The binder in this report covers a face of the DUF3126 domain-containing protein from Rhodobiaceae bacterium that is built mainly from β-strands, together with the last few residues of the chain. Greasy and acidic side chains lie close together there. The binder is a nanobody. Both the complex structures and the judgments of binding drawn from them were computed; nothing was measured. Each variant was compared with the best design up to that point, called the working design.

Target sequence: MKNDEVLSIQRYLRMVFENDSINLRKKDSESNMVNFFVSEENFGEISKDIDPDELDISYSLNVPLKKSLKDTDSLENTLRKIFENSKIILSERGSIEDSKEVTISKTDGDDEFIGVVFEDDNDSCTFSMPILDFDL

Starting nanobody: QVKLQESGGGLVQPGGSLRLSCASSVPVSRFFTMGWYRQAPGKQRELVAGIKVGRSTGYADSVKGRFTISRDDAKNTVFLQMNSLTTEDTAVYYCNAITLTGRDFDYYWGQGTQVTVSS

The predicted pose of the binder on its target:
Amino acid sequence: MKNDEVLSIQRYLRMVFENDSINLRKKDSESNMVNFFVSEENFGEISKDIDPDELDISYSLNVPLKKSLKDTDSLENTLRKIFENSKIILSERGSIEDSKEVTISKTDGDDEFIGVVFEDDNDSCTFSMPILDFDL
Amino acid sequence: QVKLQESGGGLVQPGGSLRLSCASSVPVSRFFTMGWYRQAPGKQRELVAGIKVGRSTGYADSVKGRFTISRDDAKNTVFLQMNSLTTEDTAVYYCNAITLTGRDFDYYWGQGTQVTVSS
Repeated sequence: MKNDEVLSIQRYLRMVFENDSINLRKKDSESNMVNFFVSEENFGEISKDIDPDELDISYSLNVPLKKSLKDTDSLENTLRKIFENSKIILSERGSIEDSKEVTISKTDGDDEFIGVVFEDDNDSCTFSMPILDFDL
Repeated sequence: QVKLQESGGGLVQPGGSLRLSCASSVPVSRFFTMGWYRQAPGKQRELVAGIKVGRSTGYADSVKGRFTISRDDAKNTVFLQMNSLTTEDTAVYYCNAITLTGRDFDYYWGQGTQVTVSS
């Protein structure tokens, strides 16, 4: 990923989570992945996705949580701690049971749907947040 | 099964206006984002406009100020209002929707509607 891409994504994430401690660190100069840090701790990674139809360049933030999907209060508290953001809310997805919606509550606007927490193979969860070109 | 159906294309003179509609077989509130793409002959499909739940919108630079994307959750429909059309806007316009299915995104596409801007 190029430096200007990384900086744009970092700026976007800092705005969304209201957290200037978010920083992205390259693995190497040729990687389509960057490490996702809050302060000095690595919580996950951002990968550059190629649209299956080759229509968009988009990115995905993935943060492993090592928590069960059924433990909603613990998941919500874990996300709030990682991102240092007390406005993060998990909610059910209607009849969808294999993931939960993640929103950020806004005091001066509509709540923002940012991604999902979904169950991995080992009874643990991952927070996944898509980042589209038009977000940047 | 998600189905997207575009309508509202056609022939229009330069400077004219069209409104495209994209009807969804499921509530549009289920999608992470919906948008409009277009493909002119011999060119790659390109983003025109996108809209997220929570009202965030984005536009390609070539259409900013001329095109407006909107959604009507009660009608399960997303709209693209296209004003001040030029011949450069001639293309097949595709509705797109993205759902989050765990680790990856699922993309849904309409069949497309032709827009032709010609004297």

Residues are numbered sequentially along each chain. In the starting model, binder F32 in CDR1 lay against target F113, I114 and P130, while L100 in CDR3 covered G115, V116 and P130 and made a backbone hydrogen bond to R93. Three basic binder residues met target acids: K52 paired with D135, R55 with D110 and R103 with D120. V53 touched F113, and F105 touched P130.

The first variant was F32G/T57D. F32 filled the greasy patch described above, and T57 in CDR2 only grazed target F134. The deal with this variant was that it was predicted to bind the target far worse. No reliable placement was modelled, so its new contacts are unknown. Glycine has no side chain to replace the lost aromatic surface, which probably contributed. The working design was kept.

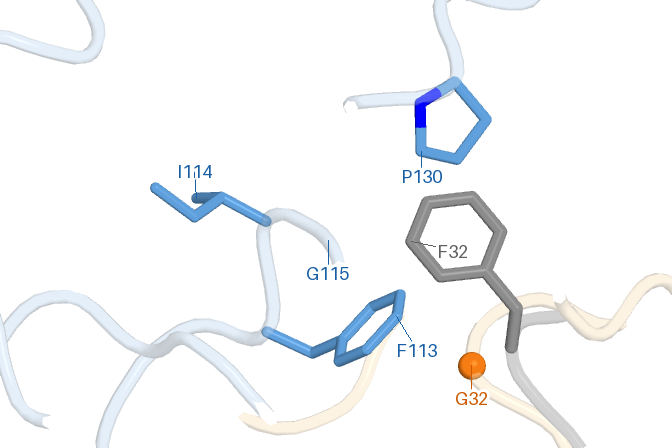
Close-up of F32G with target residues F113, I114, G115 and P130; the old side chain is gray, the new one orange and the target's residues blue. The close-ups each come from a single predicted structure, whose polar contacts are dashed; only those that persist from model to model count as bonds in the text.

L100S/R103N changed two CDR3 residues: L100, on G115, V116 and P130, and R103, which packed against F118 and formed a salt bridge with D120. The predicted outcome was a large loss of binding to the target. The complex could not be modelled with confidence. Serine offers little greasy surface and asparagine carries no charge, so both replacements plausibly weakened the match. The working design stayed in place.

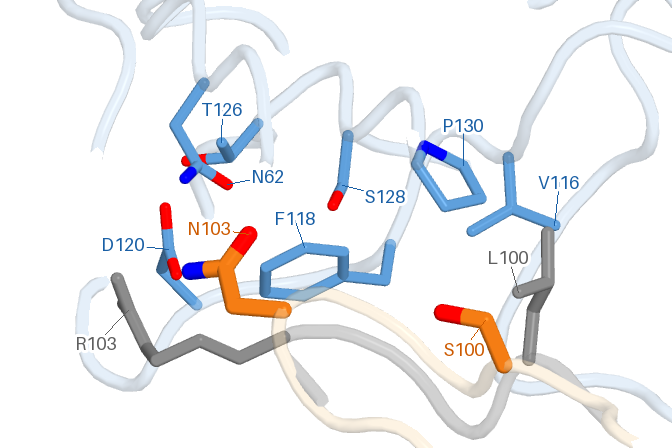
Close-up of L100S and R103N, laid onto the earlier design's pose, with target residues N62, V116, F118, D120, T126, S128 and P130.

R55G/F105I removed the arginine paired with D110 and altered the aromatic residue resting on P130. Bearing these substitutions, the binder was predicted to bind the target less strongly. G55 had no lasting contact, while I105 stayed on P130. T33 gained contact with F134, Y107 a hydrogen bond to S58 and W109 one to E54. The lost charge pair may have outweighed these gains. Neither replacement was carried forward.

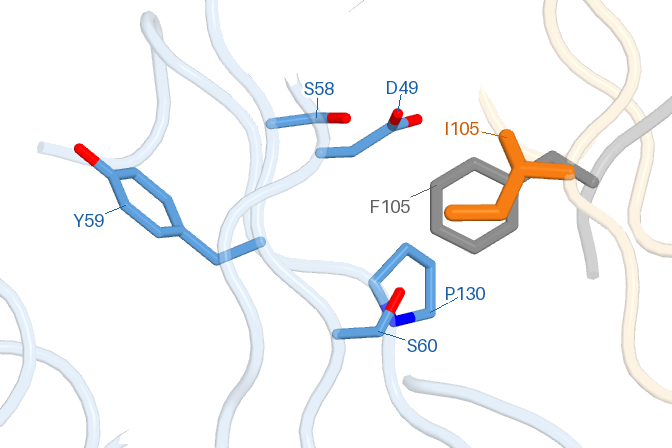
Close-up of F105I with target residues D49, S58, Y59, S60 and P130.

F32Y/L100G altered two neighbors on the greasy patch, F32 over F113, I114 and P130, and L100 over G115, V116 and P130. Predicted binding to the target got worse. Y32 kept F113 and P130 but lost I114, G100 made no lasting contact, and the whole pose shifted. The missing leucine side chain is a likely contributor, though the tyrosine was not tested separately. The working design was retained.

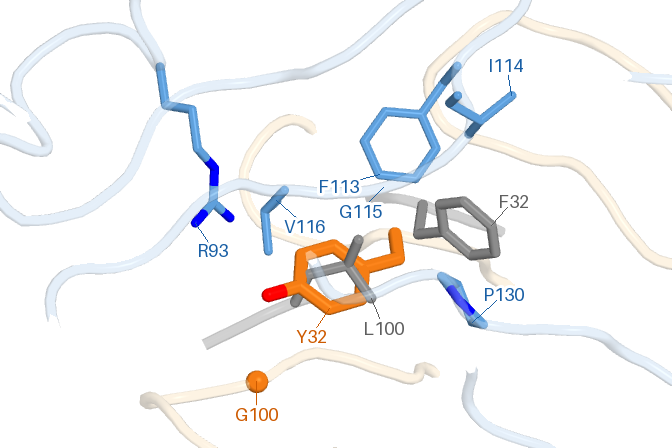
Close-up of F32Y and L100G with target residues R93, F113, I114, G115, V116 and P130.

G50N/R55F/S56R rebuilt part of CDR2. G50 had skimmed F134, R55 had paired with D110, and S56 had come near E112. With these replacements, the predicted hold of the binder on the target loosened. N50 packed against F134 and hydrogen-bonded to D135, but F55 found no lasting partner and R56 only brushed Y12, M15, E112 and D135. F105 gained S58, whereas K52 lost F134. Phenylalanine cannot replace arginine's charge opposite D110, a plausible part of the loss. The variant was set aside.

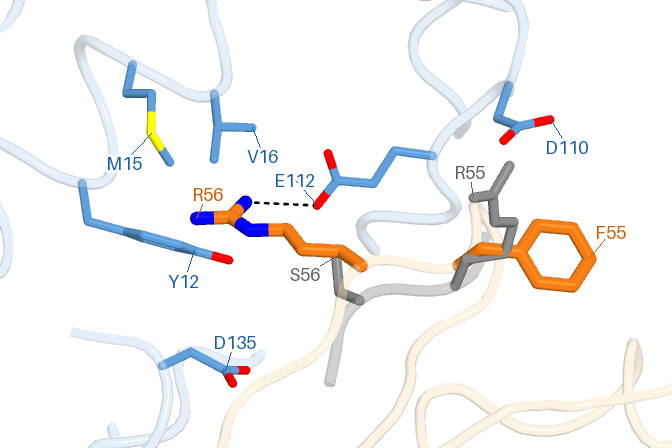
Close-up of R55F and S56R with target residues Y12, M15, V16, D110, E112 and D135.

F32Y/R103W/F105I touched three contact residues: F32 on F113, I114 and P130, R103 on F118 and D120, and F105 on P130. This variant was expected to bind the target far worse. The model gave no trustworthy arrangement for the new side chains. Tryptophan cannot form the salt bridge to D120, one likely cost among three simultaneous changes. The working design did not change.

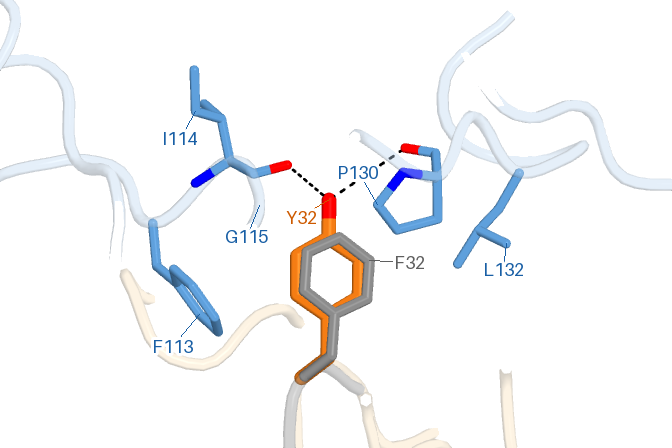
Close-up of F32Y with target residues F113, I114, G115, P130 and L132.

G50A/K52L/Y107P combined a glycine that skimmed F134, a lysine that packed on F134 and paired with D135, and a CDR3 tyrosine without a lasting contact. The outcome was a large predicted loss of binding to the target. Again the pose was too uncertain to read. Leucine could still offer greasy surface to F134 but no charge to D135, which may explain part of the result. The working design was kept.

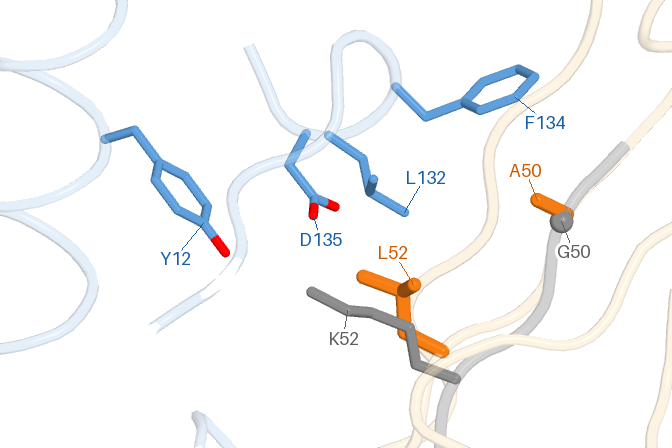
Close-up of K52L and G50A with target residues Y12, L132, F134 and D135.

T33I/L100G paired a CDR1 residue resting on L132 with the CDR3 leucine on G115, V116 and P130. Bearing both substitutions, the binder was predicted to bind the target less strongly. I33 stayed on L132, and G100 kept the backbone hydrogen bond to R93. F32 moved from I114 and P130 toward R93 and V116, and R103 gained a salt bridge with D121. Loss of the leucine's greasy surface probably hurt. Neither edit was kept.

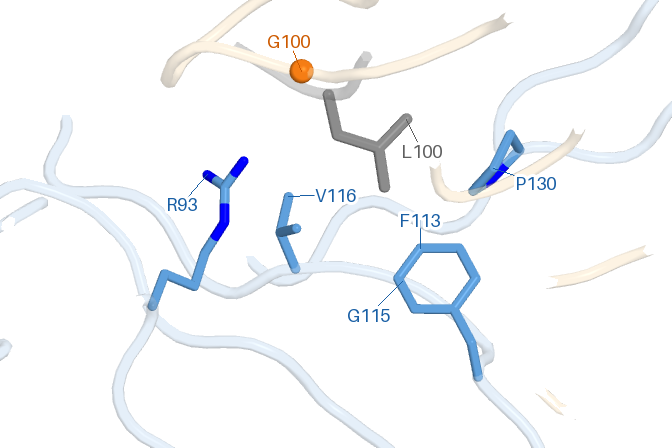
Close-up of L100G with target residues R93, F113, G115, V116 and P130.

G102L/Y107K changed a CDR3 glycine that grazed V116, F118 and S128, and a tyrosine with no lasting contact. Predicted binding to the target got worse. L102 packed against D98, while K107 reached E54 and D56, with a salt bridge to D56 and a hydrogen bond to S58. A greasy side chain against an acid is a poor match, so L102 may have offset what the lysine offered. The variant was not adopted.

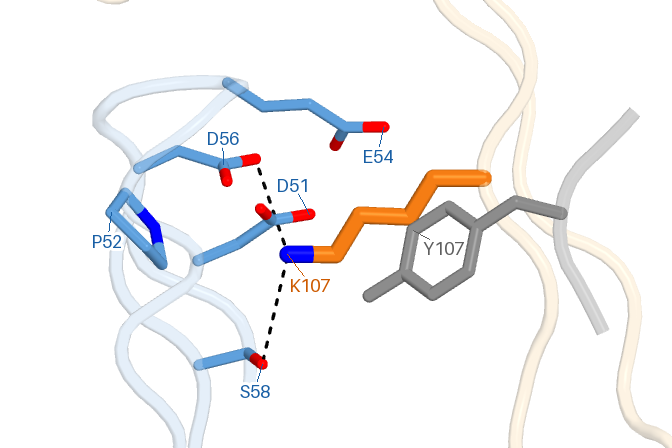
Close-up of Y107K with target residues D51, P52, E54, D56 and S58.

I98V/F105K/Y107K replaced two residues without lasting contacts, I98 and Y107, along with F105 on P130. The predicted hold of the binder on the target was essentially unchanged. V98 still touched nothing steadily. K105 kept P130 and added a salt bridge with D49 and hydrogen bonds to S58 and S60; K107 paired with D51 and D56, and W109 gained E54. The contacts alone do not explain why so many additions brought no net benefit. The working design remained as it was.

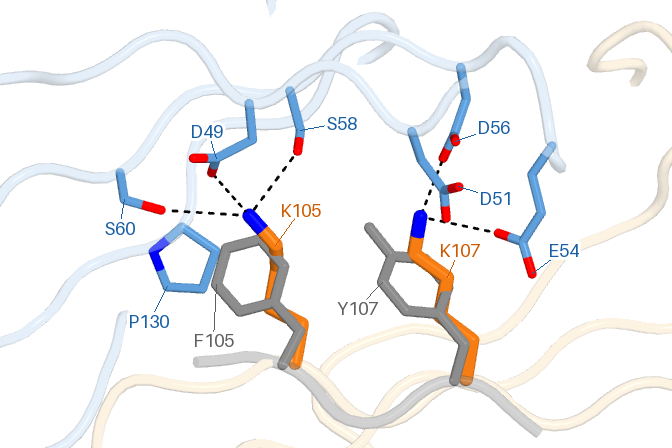
Close-up of F105K and Y107K with target residues D49, D51, E54, D56, S58, S60 and P130.

F32P/K52L replaced the aromatic residue on F113, I114 and P130 and the lysine that packed on F134 and paired with D135. The deal with this variant was a far weaker predicted grip on the target. No dependable pose emerged. Proline is smaller than phenylalanine and not aromatic, and leucine is uncharged, so either change could have contributed. The working design stood.

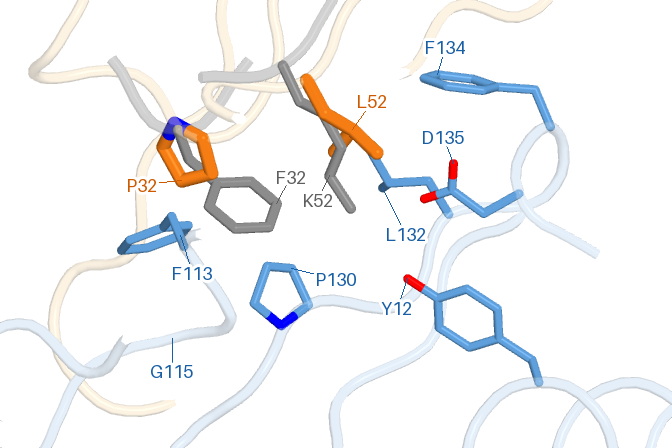
Close-up of F32P and K52L with target residues Y12, F113, G115, P130, L132, F134 and D135.

F32P was then tried alone, with the same starting contacts to F113, I114 and P130. The predicted outcome was a large loss of binding to the target. The new placement was too uncertain to interpret, but here the loss belongs to one replacement. Proline probably cannot supply the broad aromatic surface that phenylalanine gave this patch. F32 was kept.

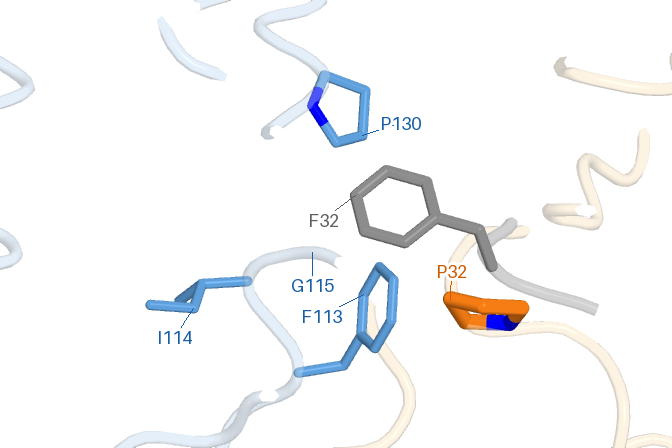
Close-up of F32P with target residues F113, I114, G115 and P130.

V53R, also a single replacement, changed a CDR2 valine that rested on F113. Bearing it, the binder was predicted to bind the target far more strongly. R53 still lay against F113 and added a salt bridge with E101. The likely reason is that arginine supplied a positive charge to an acid without giving up the aromatic contact. V53R was carried forward into a new working design.

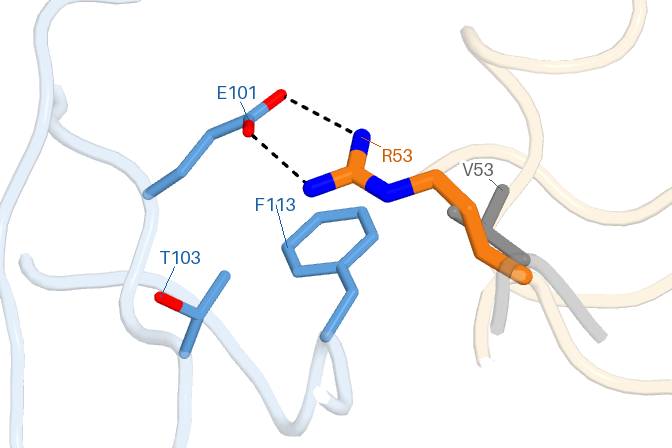
Close-up of V53R with target residues E101, T103 and F113.

I98V/G102I/Y107H changed three CDR3 residues. In the new working design I98 touched L132, G102 grazed V116, F118 and S128, and Y107 rested on E54. Predicted binding to the target got worse. V98 and H107 had no lasting contacts, and I102 packed on D98. T101 gained a backbone hydrogen bond to R93, R103 a hydrogen bond to the backbone of E119, and F105 contact with S58. Placing greasy isoleucine beside an acid may have been unfavorable. The working design was unchanged.

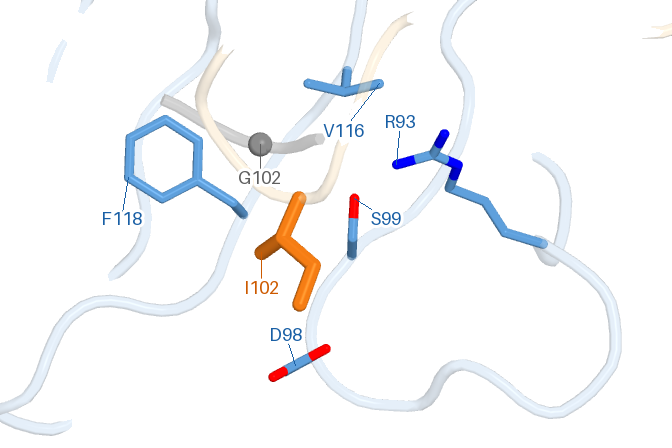
Close-up of G102I with target residues R93, D98, S99, V116 and F118.

T33A/S56R/T101G altered a threonine on L132 and two residues without lasting contacts. With these replacements, the predicted hold of the binder on the target tightened. A33 touched F134, R56 packed on Y12 and formed a salt bridge with D135, and G101 made a backbone hydrogen bond to R93. K52 lost a hydrogen bond to Y12, and Y107 lost E54. Arginine's charge opposite D135 is a likely contributor, but the three edits were not separated. All three joined the working design.

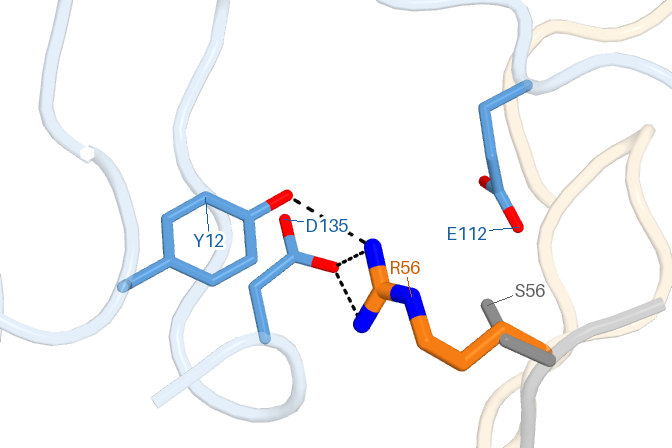
Close-up of S56R with target residues Y12, E112 and D135.

K52Y/R53T/G54Y rewrote the CDR2 tip. K52 had packed on F134 and paired with D135, R53 had met E101 and F113, and G54 had skimmed D110, D111 and E112. This variant was predicted to bind the target far worse. Y52 reached L132, F134 and D135, with a hydrogen bond to D135, and Y54 packed on D111, E112 and F113, but T53 only grazed F113. The pose shifted; contacts from A33 to F134, R55 to D110 and G101 to R93 disappeared, while Y37 gained L55. Losing the positive charge opposite E101 probably mattered. The working design was retained.

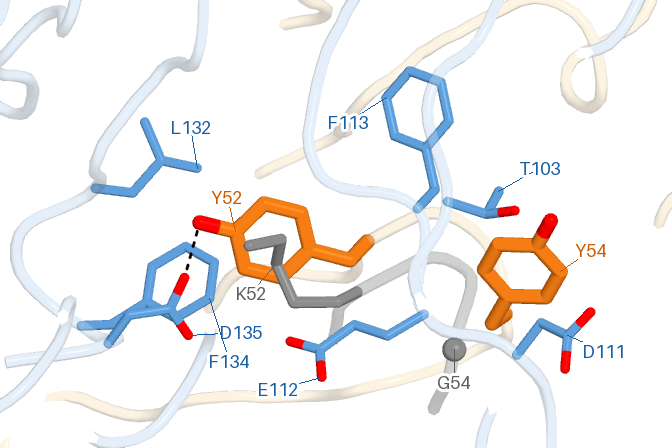
Close-up of K52Y and G54Y with target residues T103, D111, E112, F113, L132, F134 and D135.

G54S changed only the glycine that skimmed D110, D111 and E112. The outcome was no real change in predicted binding to the target. S54 packed on E112 and hydrogen-bonded to it, and R56 gained a salt bridge with the same residue. Why these additions did not help is not evident from the contacts. The glycine was kept.

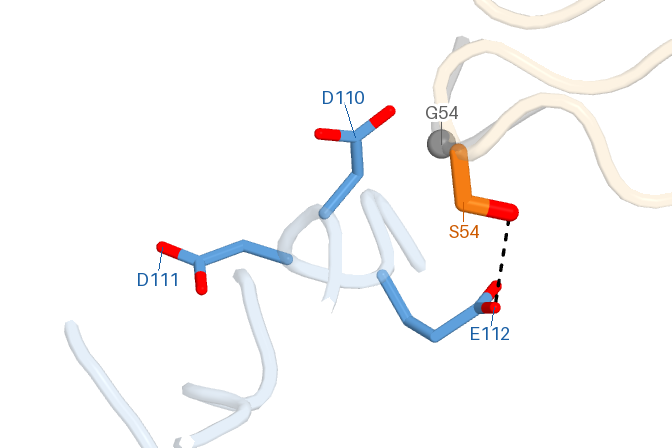
Close-up of G54S with target residues D110, D111 and E112.

K52H/Y107K replaced the lysine that packed on F134 and paired with D135, and a tyrosine that grazed S58. Bearing both substitutions, the binder was predicted to bind the target more strongly. H52 kept F134 and hydrogen-bonded to D135, while K107 formed a salt bridge with D56. Y37 exchanged its hydrogen bond to D56 for one to D133, which L47 also touched. The new charge pair at D56 may have helped, but the edits' shares cannot be divided. Both were carried forward.

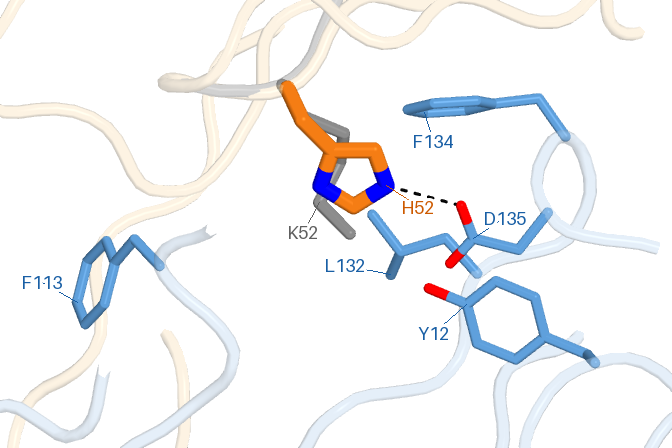
Close-up of K52H with target residues Y12, F113, L132, F134 and D135.

This last working design was the overall best, predicted to bind far more strongly than the start. It carries T33A, K52H, V53R, S56R, T101G and Y107K.

Final nanobody: QVKLQESGGGLVQPGGSLRLSCASSVPVSRFFAMGWYRQAPGKQRELVAGIHRGRRTGYADSVKGRFTISRDDAKNTVFLQMNSLTTEDTAVYYCNAITLGGRDFDKYWGQGTQVTVSS

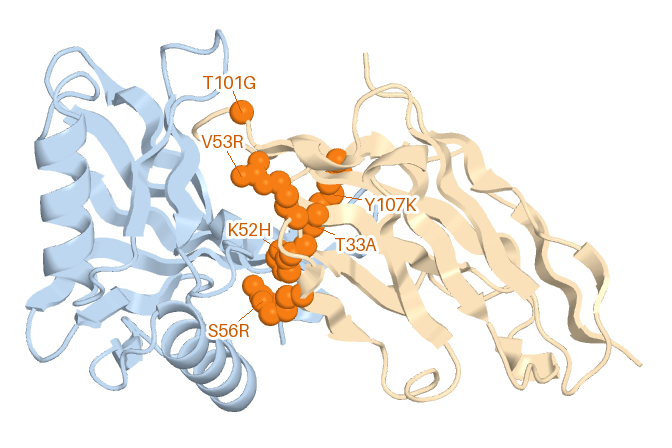
The whole final complex, with the target pale blue, the binder pale orange and the side chains that differ from the start shown as orange spheres.

Taken together, the predictions favor a binder that fills this target's greasy patch and places positive charge beside its acids. Position 32 wants a large aromatic side chain: F32 covers F113, I114, P130 and L132 in the final model, and proline alone was predicted to be very costly. Tyrosine there was tested only in company. Position 100 appears to want a greasy side chain such as leucine, since serine and glycine both appeared in losing combinations, though never alone.

The clearest charge lesson is at position 53, where arginine serves both E101 and F113. R103, facing F118 and D120, also seems worth keeping, although its replacements were always tested with others. Arginine at 56 can meet Y12, E112 and D135, but it appeared in both a losing and a winning combination, so its value may depend on its neighbors. Lysine at 107 can pair with D56, yet its combinations ranged from worse to better. At position 52, a side chain that can both touch F134 and bond with D135 looks suitable. Histidine did so in a winning pair; tyrosine did too, but in a losing trio.

The predictions advise against proline at 32 and, less certainly, against greasy residues at 102, where leucine and isoleucine both ended up against D98. Extra contacts are no guarantee either: serine at 54 added some without any predicted gain.